Biochemist: Which surface does this nanobody cover on its target, a plasmid stabilization protein from the Parcubacteria group?

The target sequence is: MQVVRHRRFVKQAKKLPIALRLKARERVELLMRDARHPLLNDHPLHSPYDGCRSINITGDYRVVYRKITPDIIELRAIGTHPELYGD

The starting nanobody is: EVQLVESGGGLVQPGGSLTLSCAASGSIYIFDIMAWYRQAPGKKRELVAGIASDGSTDYMDSVKGRFTISRDNAKNSVYLQMNSLRAEDTAVYYCAADYFEFDNVRGPSRYWGQGTLVTVSS

Structural biologist: It covers a largely helical face and an adjoining strand, where hydrophobic side chains lie among arginines. All structures and binding effects here are computed predictions, not measurements. Numbering runs sequentially along each chain, without an antibody scheme.

Biochemist: In the nanobody's CDR3, P108 makes no lasting target contact. Does P108L leave binding intact?

Structural biologist: Yes, and predicted binding improves, making this the current lead. The pose shifts, L108 settles against target V3, V28, E29 and M32, and nanobody F100 and E101 gain contacts. Leucine probably fills a hydrophobic patch that proline leaves uncovered.

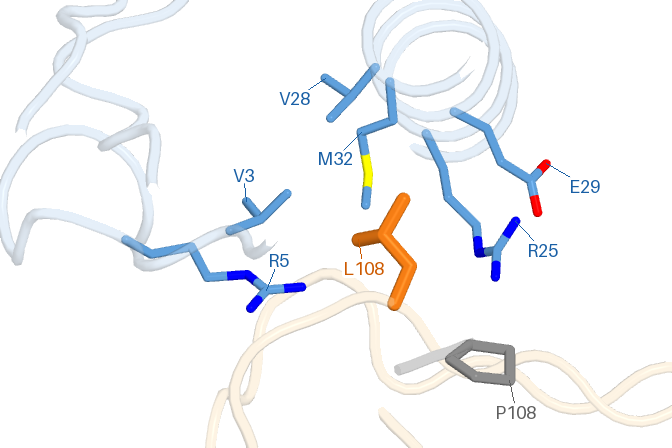
P108L, with the old side chain gray, the new one orange, and target residues including V3, V28 and M32 blue. Dashes in these pictures mark polar contacts in a single prediction; the text goes by what most predictions agree on, which may be fewer bonds.

Biochemist: D58 in CDR2 touches target I18 and hydrogen-bonds to its backbone. Is D58I harmful or helpful?

Structural biologist: Harmful in the model. Isoleucine touches target I18 and A19, but its side chain cannot hydrogen-bond. That loss, along with lost packing nearby, may explain the drop.

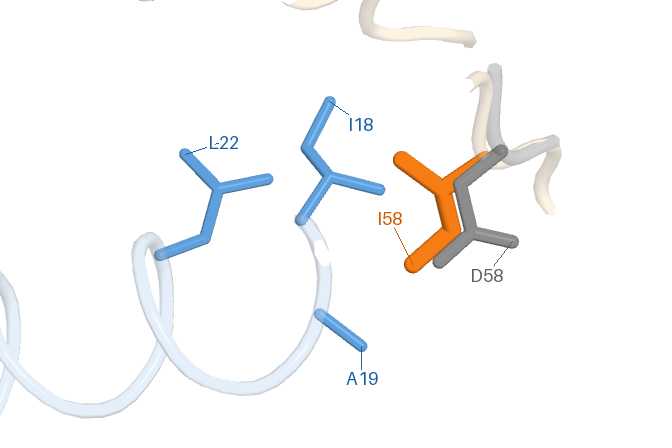
D58I beside target I18, A19 and L22.

Biochemist: R110 in CDR3 rests against target R25, another positive charge. Should R110F be avoided?

Structural biologist: Yes, predicted binding drops. Phenylalanine still touches R25, but nanobody F100 loses contact with target R5, F9 and A24, which may outweigh any relief from repulsion.

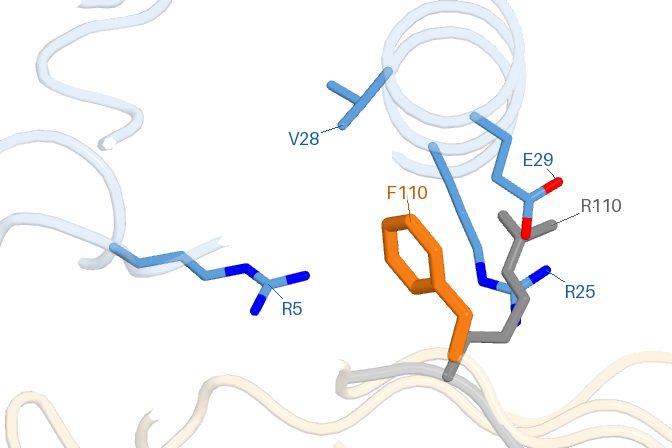
R110F beside target R25, V28 and E29.

Biochemist: In CDR3, F100 nestles among target F9, A24, R25, V28 and L75, its backbone hydrogen-bonding to R5. Nanobody R106 grazes target Q2 and V3. Is F100N+R106S a gain, a loss or neutral?

Structural biologist: A predicted loss. N100 only brushes target R5, and S106 has no stable contact. Removing the aromatic ring is a plausible cause, though the two mutations aren't separated.

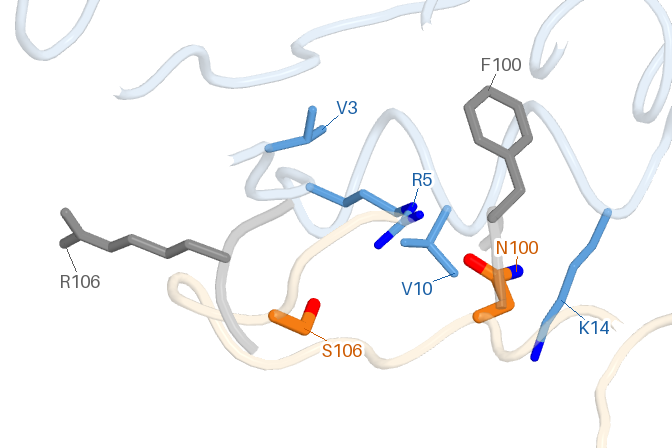
F100N+R106S beside target V3, R5, V10 and K14.

Biochemist: Also in CDR3, F102 grazes target R5 and D103 lies against it. Does F102N+D103P preserve binding?

Structural biologist: Yes, and computed binding improves, so both join P108L in the current lead. Both lightly touch target R5, and P103 brushes target V10. Those contacts explain little. Proline might steady the loop, but neither mutation can take the credit alone.

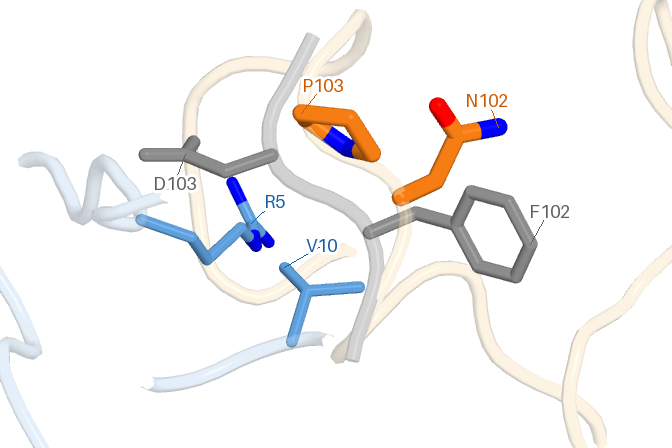
F102N+D103P beside target R5 and V10.

Biochemist: The backbone of Y99 in CDR3 hydrogen-bonds to target R5. Does Y99Q help or harm?

Structural biologist: Neither; it is predicted to be roughly neutral and isn't kept. Glutamine only skims R5, suggesting that the tyrosine ring is dispensable in this lead.

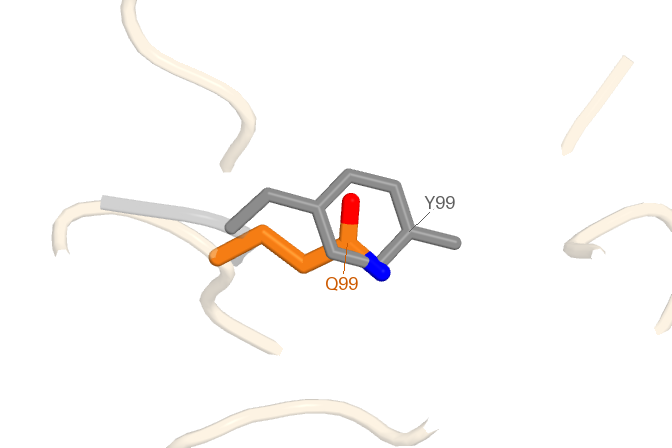
Y99Q, with no target residue close enough to draw.

Biochemist: E101 in CDR3 touches target A13 and K14 and forms salt bridges with R21 and R25. Should E101V be avoided?

Structural biologist: Yes, modelled binding falls. Valine keeps the packing but loses the bridges. A new bridge from nanobody D32 to target R21 apparently doesn't compensate.

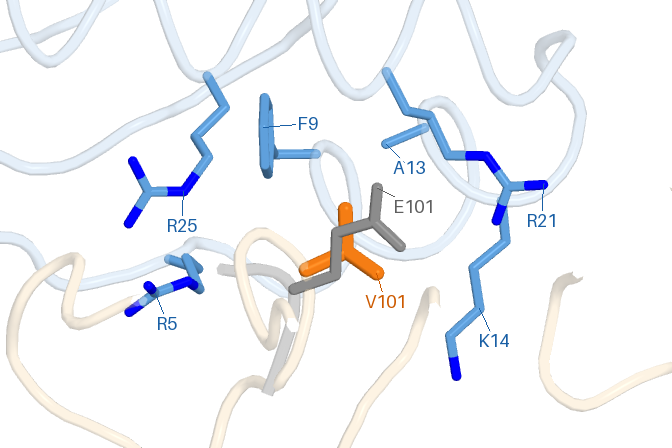
E101V beside target A13, K14, R21 and R25.

Biochemist: How would you label E101I, at that same salt-bridging glutamate: gain, loss or neutral?

Structural biologist: A predicted loss. Isoleucine reaches target F9 as well as A13 and K14. Both candidates suggest that negative charge matters more here than hydrophobic contact, and E101 stays.

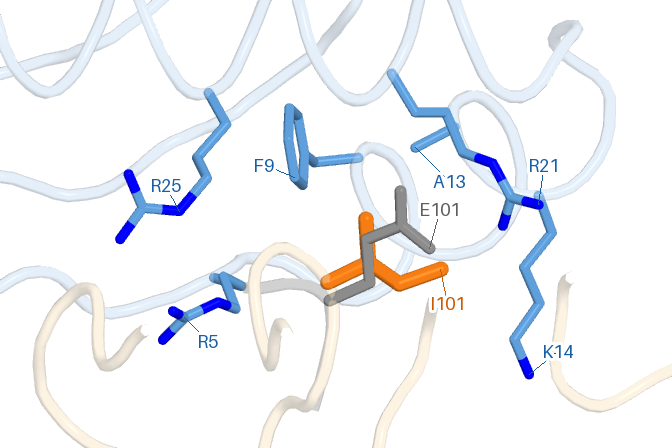
E101I beside target F9, A13, K14 and R21.

Biochemist: D98 in CDR3 lies against target R25 and forms a salt bridge with it. Does D98Y leave binding intact?

Structural biologist: Yes, and predicted binding improves greatly, so D98Y enters the current lead. Tyrosine contacts target L22 and R25, while nanobody F100 trades target V28 and L75 for R21. Covering the leucine and arginine with a ring seems worth more than the salt bridge.

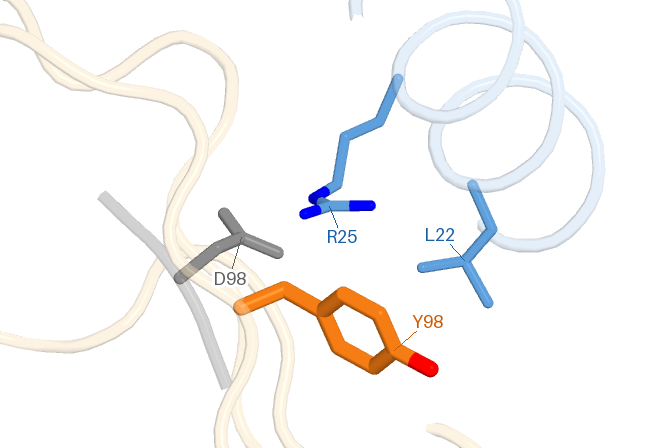
D98Y beside target L22 and R25.

Biochemist: Nanobody F100 now sits among target F9, R21, A24 and R25, its backbone still bonded to R5. Is F100W harmful or helpful?

Structural biologist: Very harmful, by prediction. Tryptophan keeps those contacts and adds target V28, L75 and a hydrogen bond to R21's backbone. However, nanobody E101, N102 and P103 each lose a contact, so the larger ring may displace the adjoining loop.

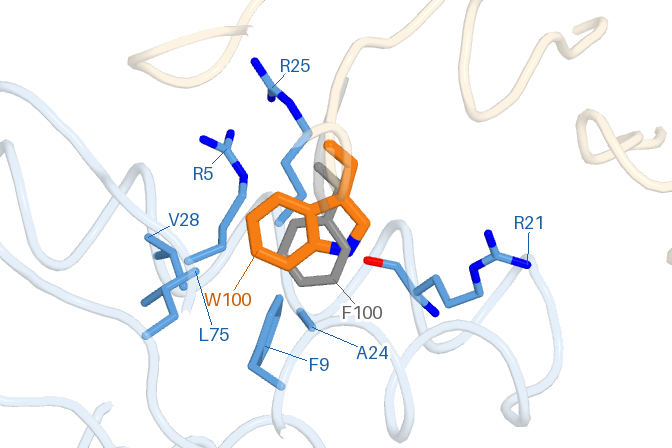
F100W beside target F9, R21, V28 and L75.

Biochemist: Nanobody N102 now hydrogen-bonds to target R5 through its backbone. Should N102V be avoided?

Structural biologist: Yes, computed binding drops sharply. Valine has no lasting contact, and nanobody F100 lets go of target R5 and F9. Asparagine may allow a backbone shape that beta-branched valine disfavors.

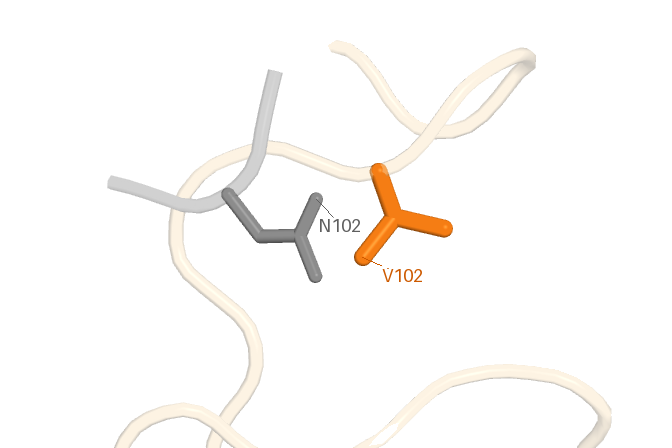
N102V, with no target residue near enough to show.

Biochemist: In the current lead, Y99 only brushes target R25. Is Y99G a gain, a loss or neutral?

Structural biologist: A large predicted loss. Glycine also brushes R25, but nanobody F100 loses target R5 and F9. Since glutamine is tolerated in an earlier lead, the trouble may be glycine's flexibility.

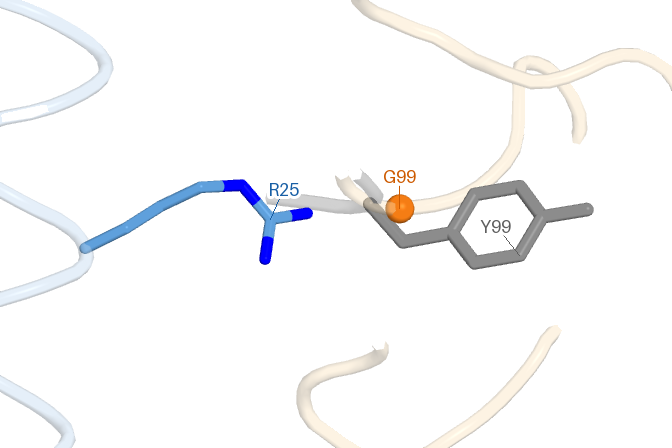
Y99G beside target R25.

Biochemist: I51 in CDR2 grazes target I18, and P103 in CDR3 rests on target V10. Does I51E+P103R preserve binding?

Structural biologist: No, it severely impairs predicted binding. E51 still grazes I18, R103 finds no steady partner, and nanobody F100 loses much of its packing. Removing proline could loosen the loop, or glutamate could disturb the nanobody's core; this candidate can't distinguish them.

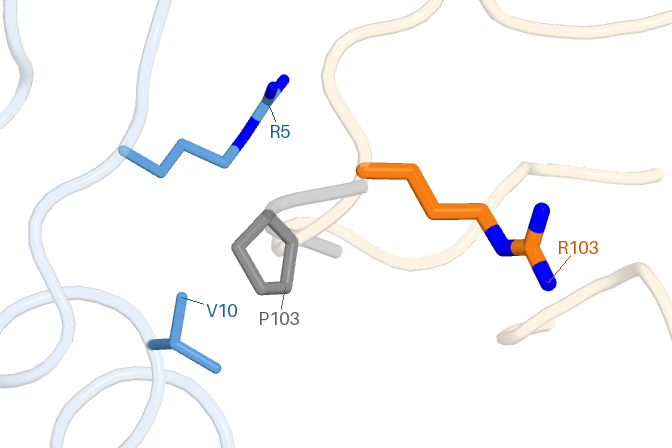
P103R beside target R5 and V10.

Biochemist: Back at nanobody F100, against target F9, R21, A24 and R25, does F100Y help or harm?

Structural biologist: It does great harm in the model. Tyrosine retains target R5, F9 and R25 but loses R21 and A24. Its hydroxyl probably suits this pocket poorly, so both size and polarity seem to matter.

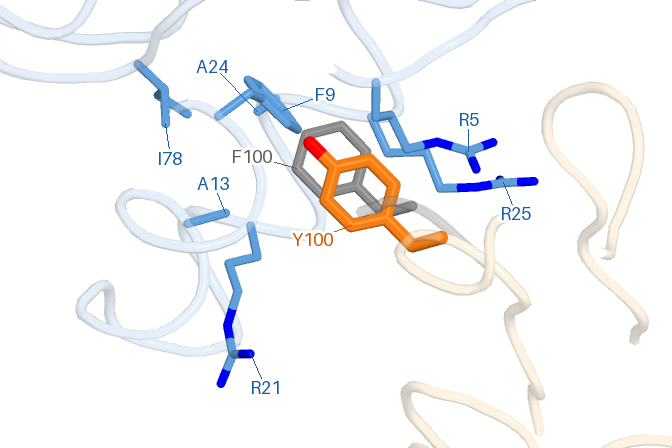
F100Y beside target F9, R21, A24 and R25.

Biochemist: Nanobody R106 now touches target Q2 and V4, hydrogen-bonds to Q2 and pairs backbones with V3. Should R106V be avoided?

Structural biologist: Yes, expected binding falls steeply. Valine keeps only the packing against Q2, and nanobody N102 and L108 lose backbone hydrogen bonds. The long arginine probably helps hold CDR3 along the target's strand.

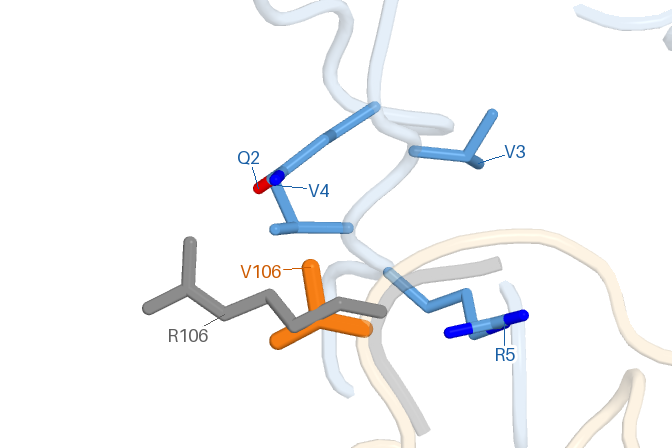
R106V beside target Q2, V3, V4 and R5.

Biochemist: Nanobody Y98 covers target L22 and R25, and nanobody R110 sits near R25's like charge. How would you label Y98D+R110L?

Structural biologist: A predicted loss. D98 regains its salt bridge with R25 but gives up L22, while L110 touches R25. Losing tyrosine probably contributes, given the result for D98Y alone, but leucine's share is unclear.

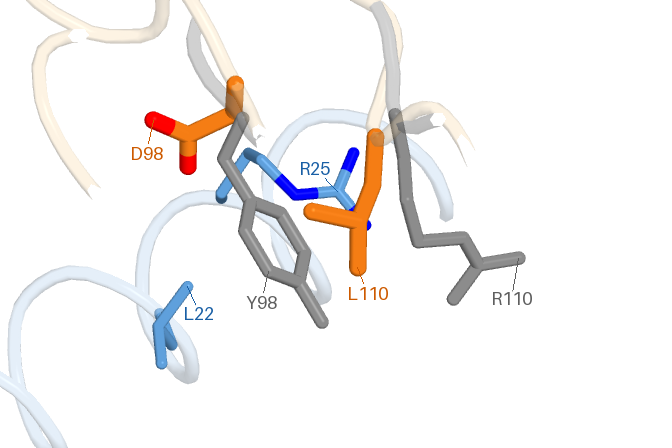
Y98D+R110L beside target L22 and R25.

Biochemist: S109 in CDR3 hardly reaches target R25. Does S109D leave binding intact?

Structural biologist: Yes, predicted binding is essentially untouched, and the current lead stands. Aspartate also only skims R25, with no salt bridge, so its charge probably adds little.

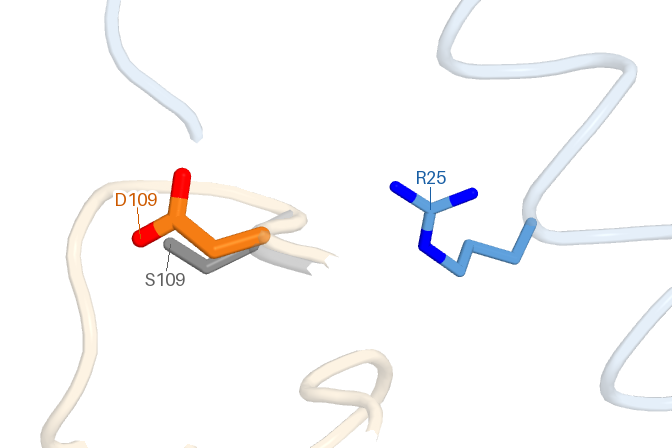
S109D beside target R25.

Biochemist: T57 in CDR2 lightly touches target I18. Is T57V harmful or helpful?

Structural biologist: Neither; it is modelled as roughly neutral and isn't kept. Valine is similar in size and makes the same glancing contact, which probably explains the indifference.

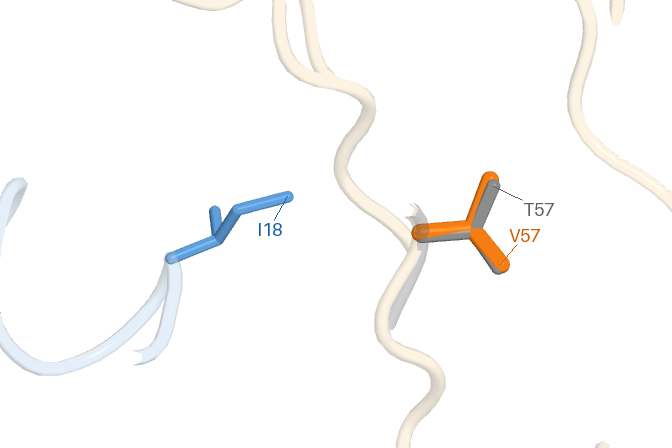
T57V beside target I18.

Biochemist: Nanobody L108 lies against target V3, R25, V28 and E29, its backbone hydrogen-bonding to R25. Should L108W be avoided?

Structural biologist: Yes, predicted binding drops heavily. Tryptophan reaches target L75 but loses V28 and that hydrogen bond, while nanobody N102 and R106 lose backbone bonds too. The patch seems to accommodate leucine better than a bulky ring.

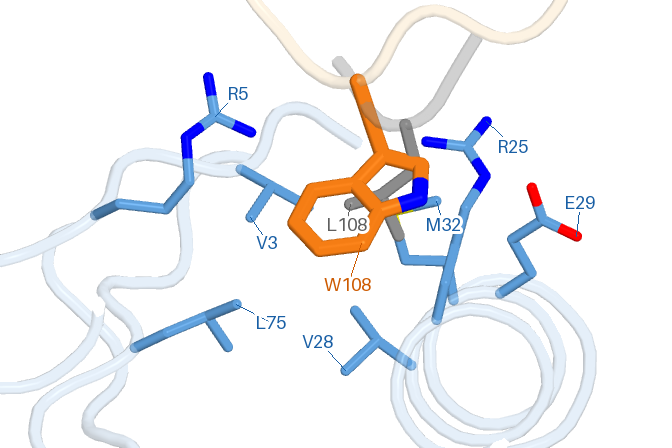
L108W beside target V3, R25, V28, E29 and L75.

Biochemist: Which candidate ranks best overall?

Structural biologist: The one carrying D98Y+F102N+D103P+P108L. It is predicted to bind far better than the start, with a confidently modelled interface.

Its sequence is: EVQLVESGGGLVQPGGSLTLSCAASGSIYIFDIMAWYRQAPGKKRELVAGIASDGSTDYMDSVKGRFTISRDNAKNSVYLQMNSLRAEDTAVYYCAAYYFENPNVRGLSRYWGQGTLVTVSS

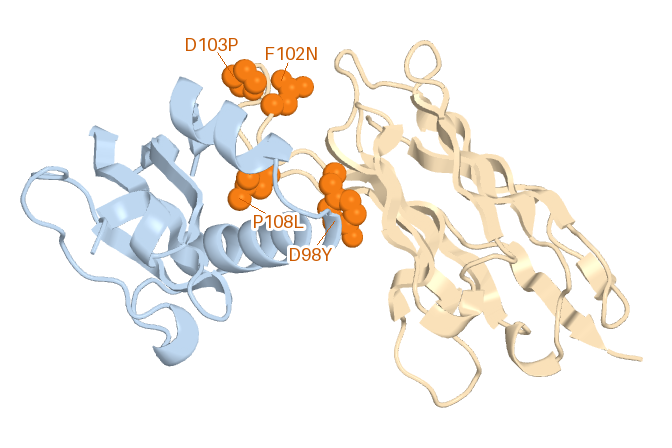
The whole final complex, with the target pale blue, the nanobody pale orange and side chains that differ from the start as orange spheres.

Biochemist: What does this target want from a binder?

Structural biologist: The predictions favor an interface carried by CDR3, with nanobody I33, A52 and D58 supporting it around target I18. They favor well-fitted packing: tyrosine at 98 over target L22 and R25, phenylalanine at 100 against target F9 and A24, and leucine at 108 on target V3 and V28. They also favor glutamate at 101 for target R21, arginine at 106 along the target's strand, and asparagine and proline together at 102 and 103, in a loop whose backbone hydrogen-bonds to target R5.

They disfavor tryptophan at nanobody position 100 or 108, tyrosine at 100, glycine at 99, valine at 102 or 106, and the hydrophobic replacements tried at 58, 101 and 110. Extra contacts at one position seem a poor trade when the rest of the loop loses its hold.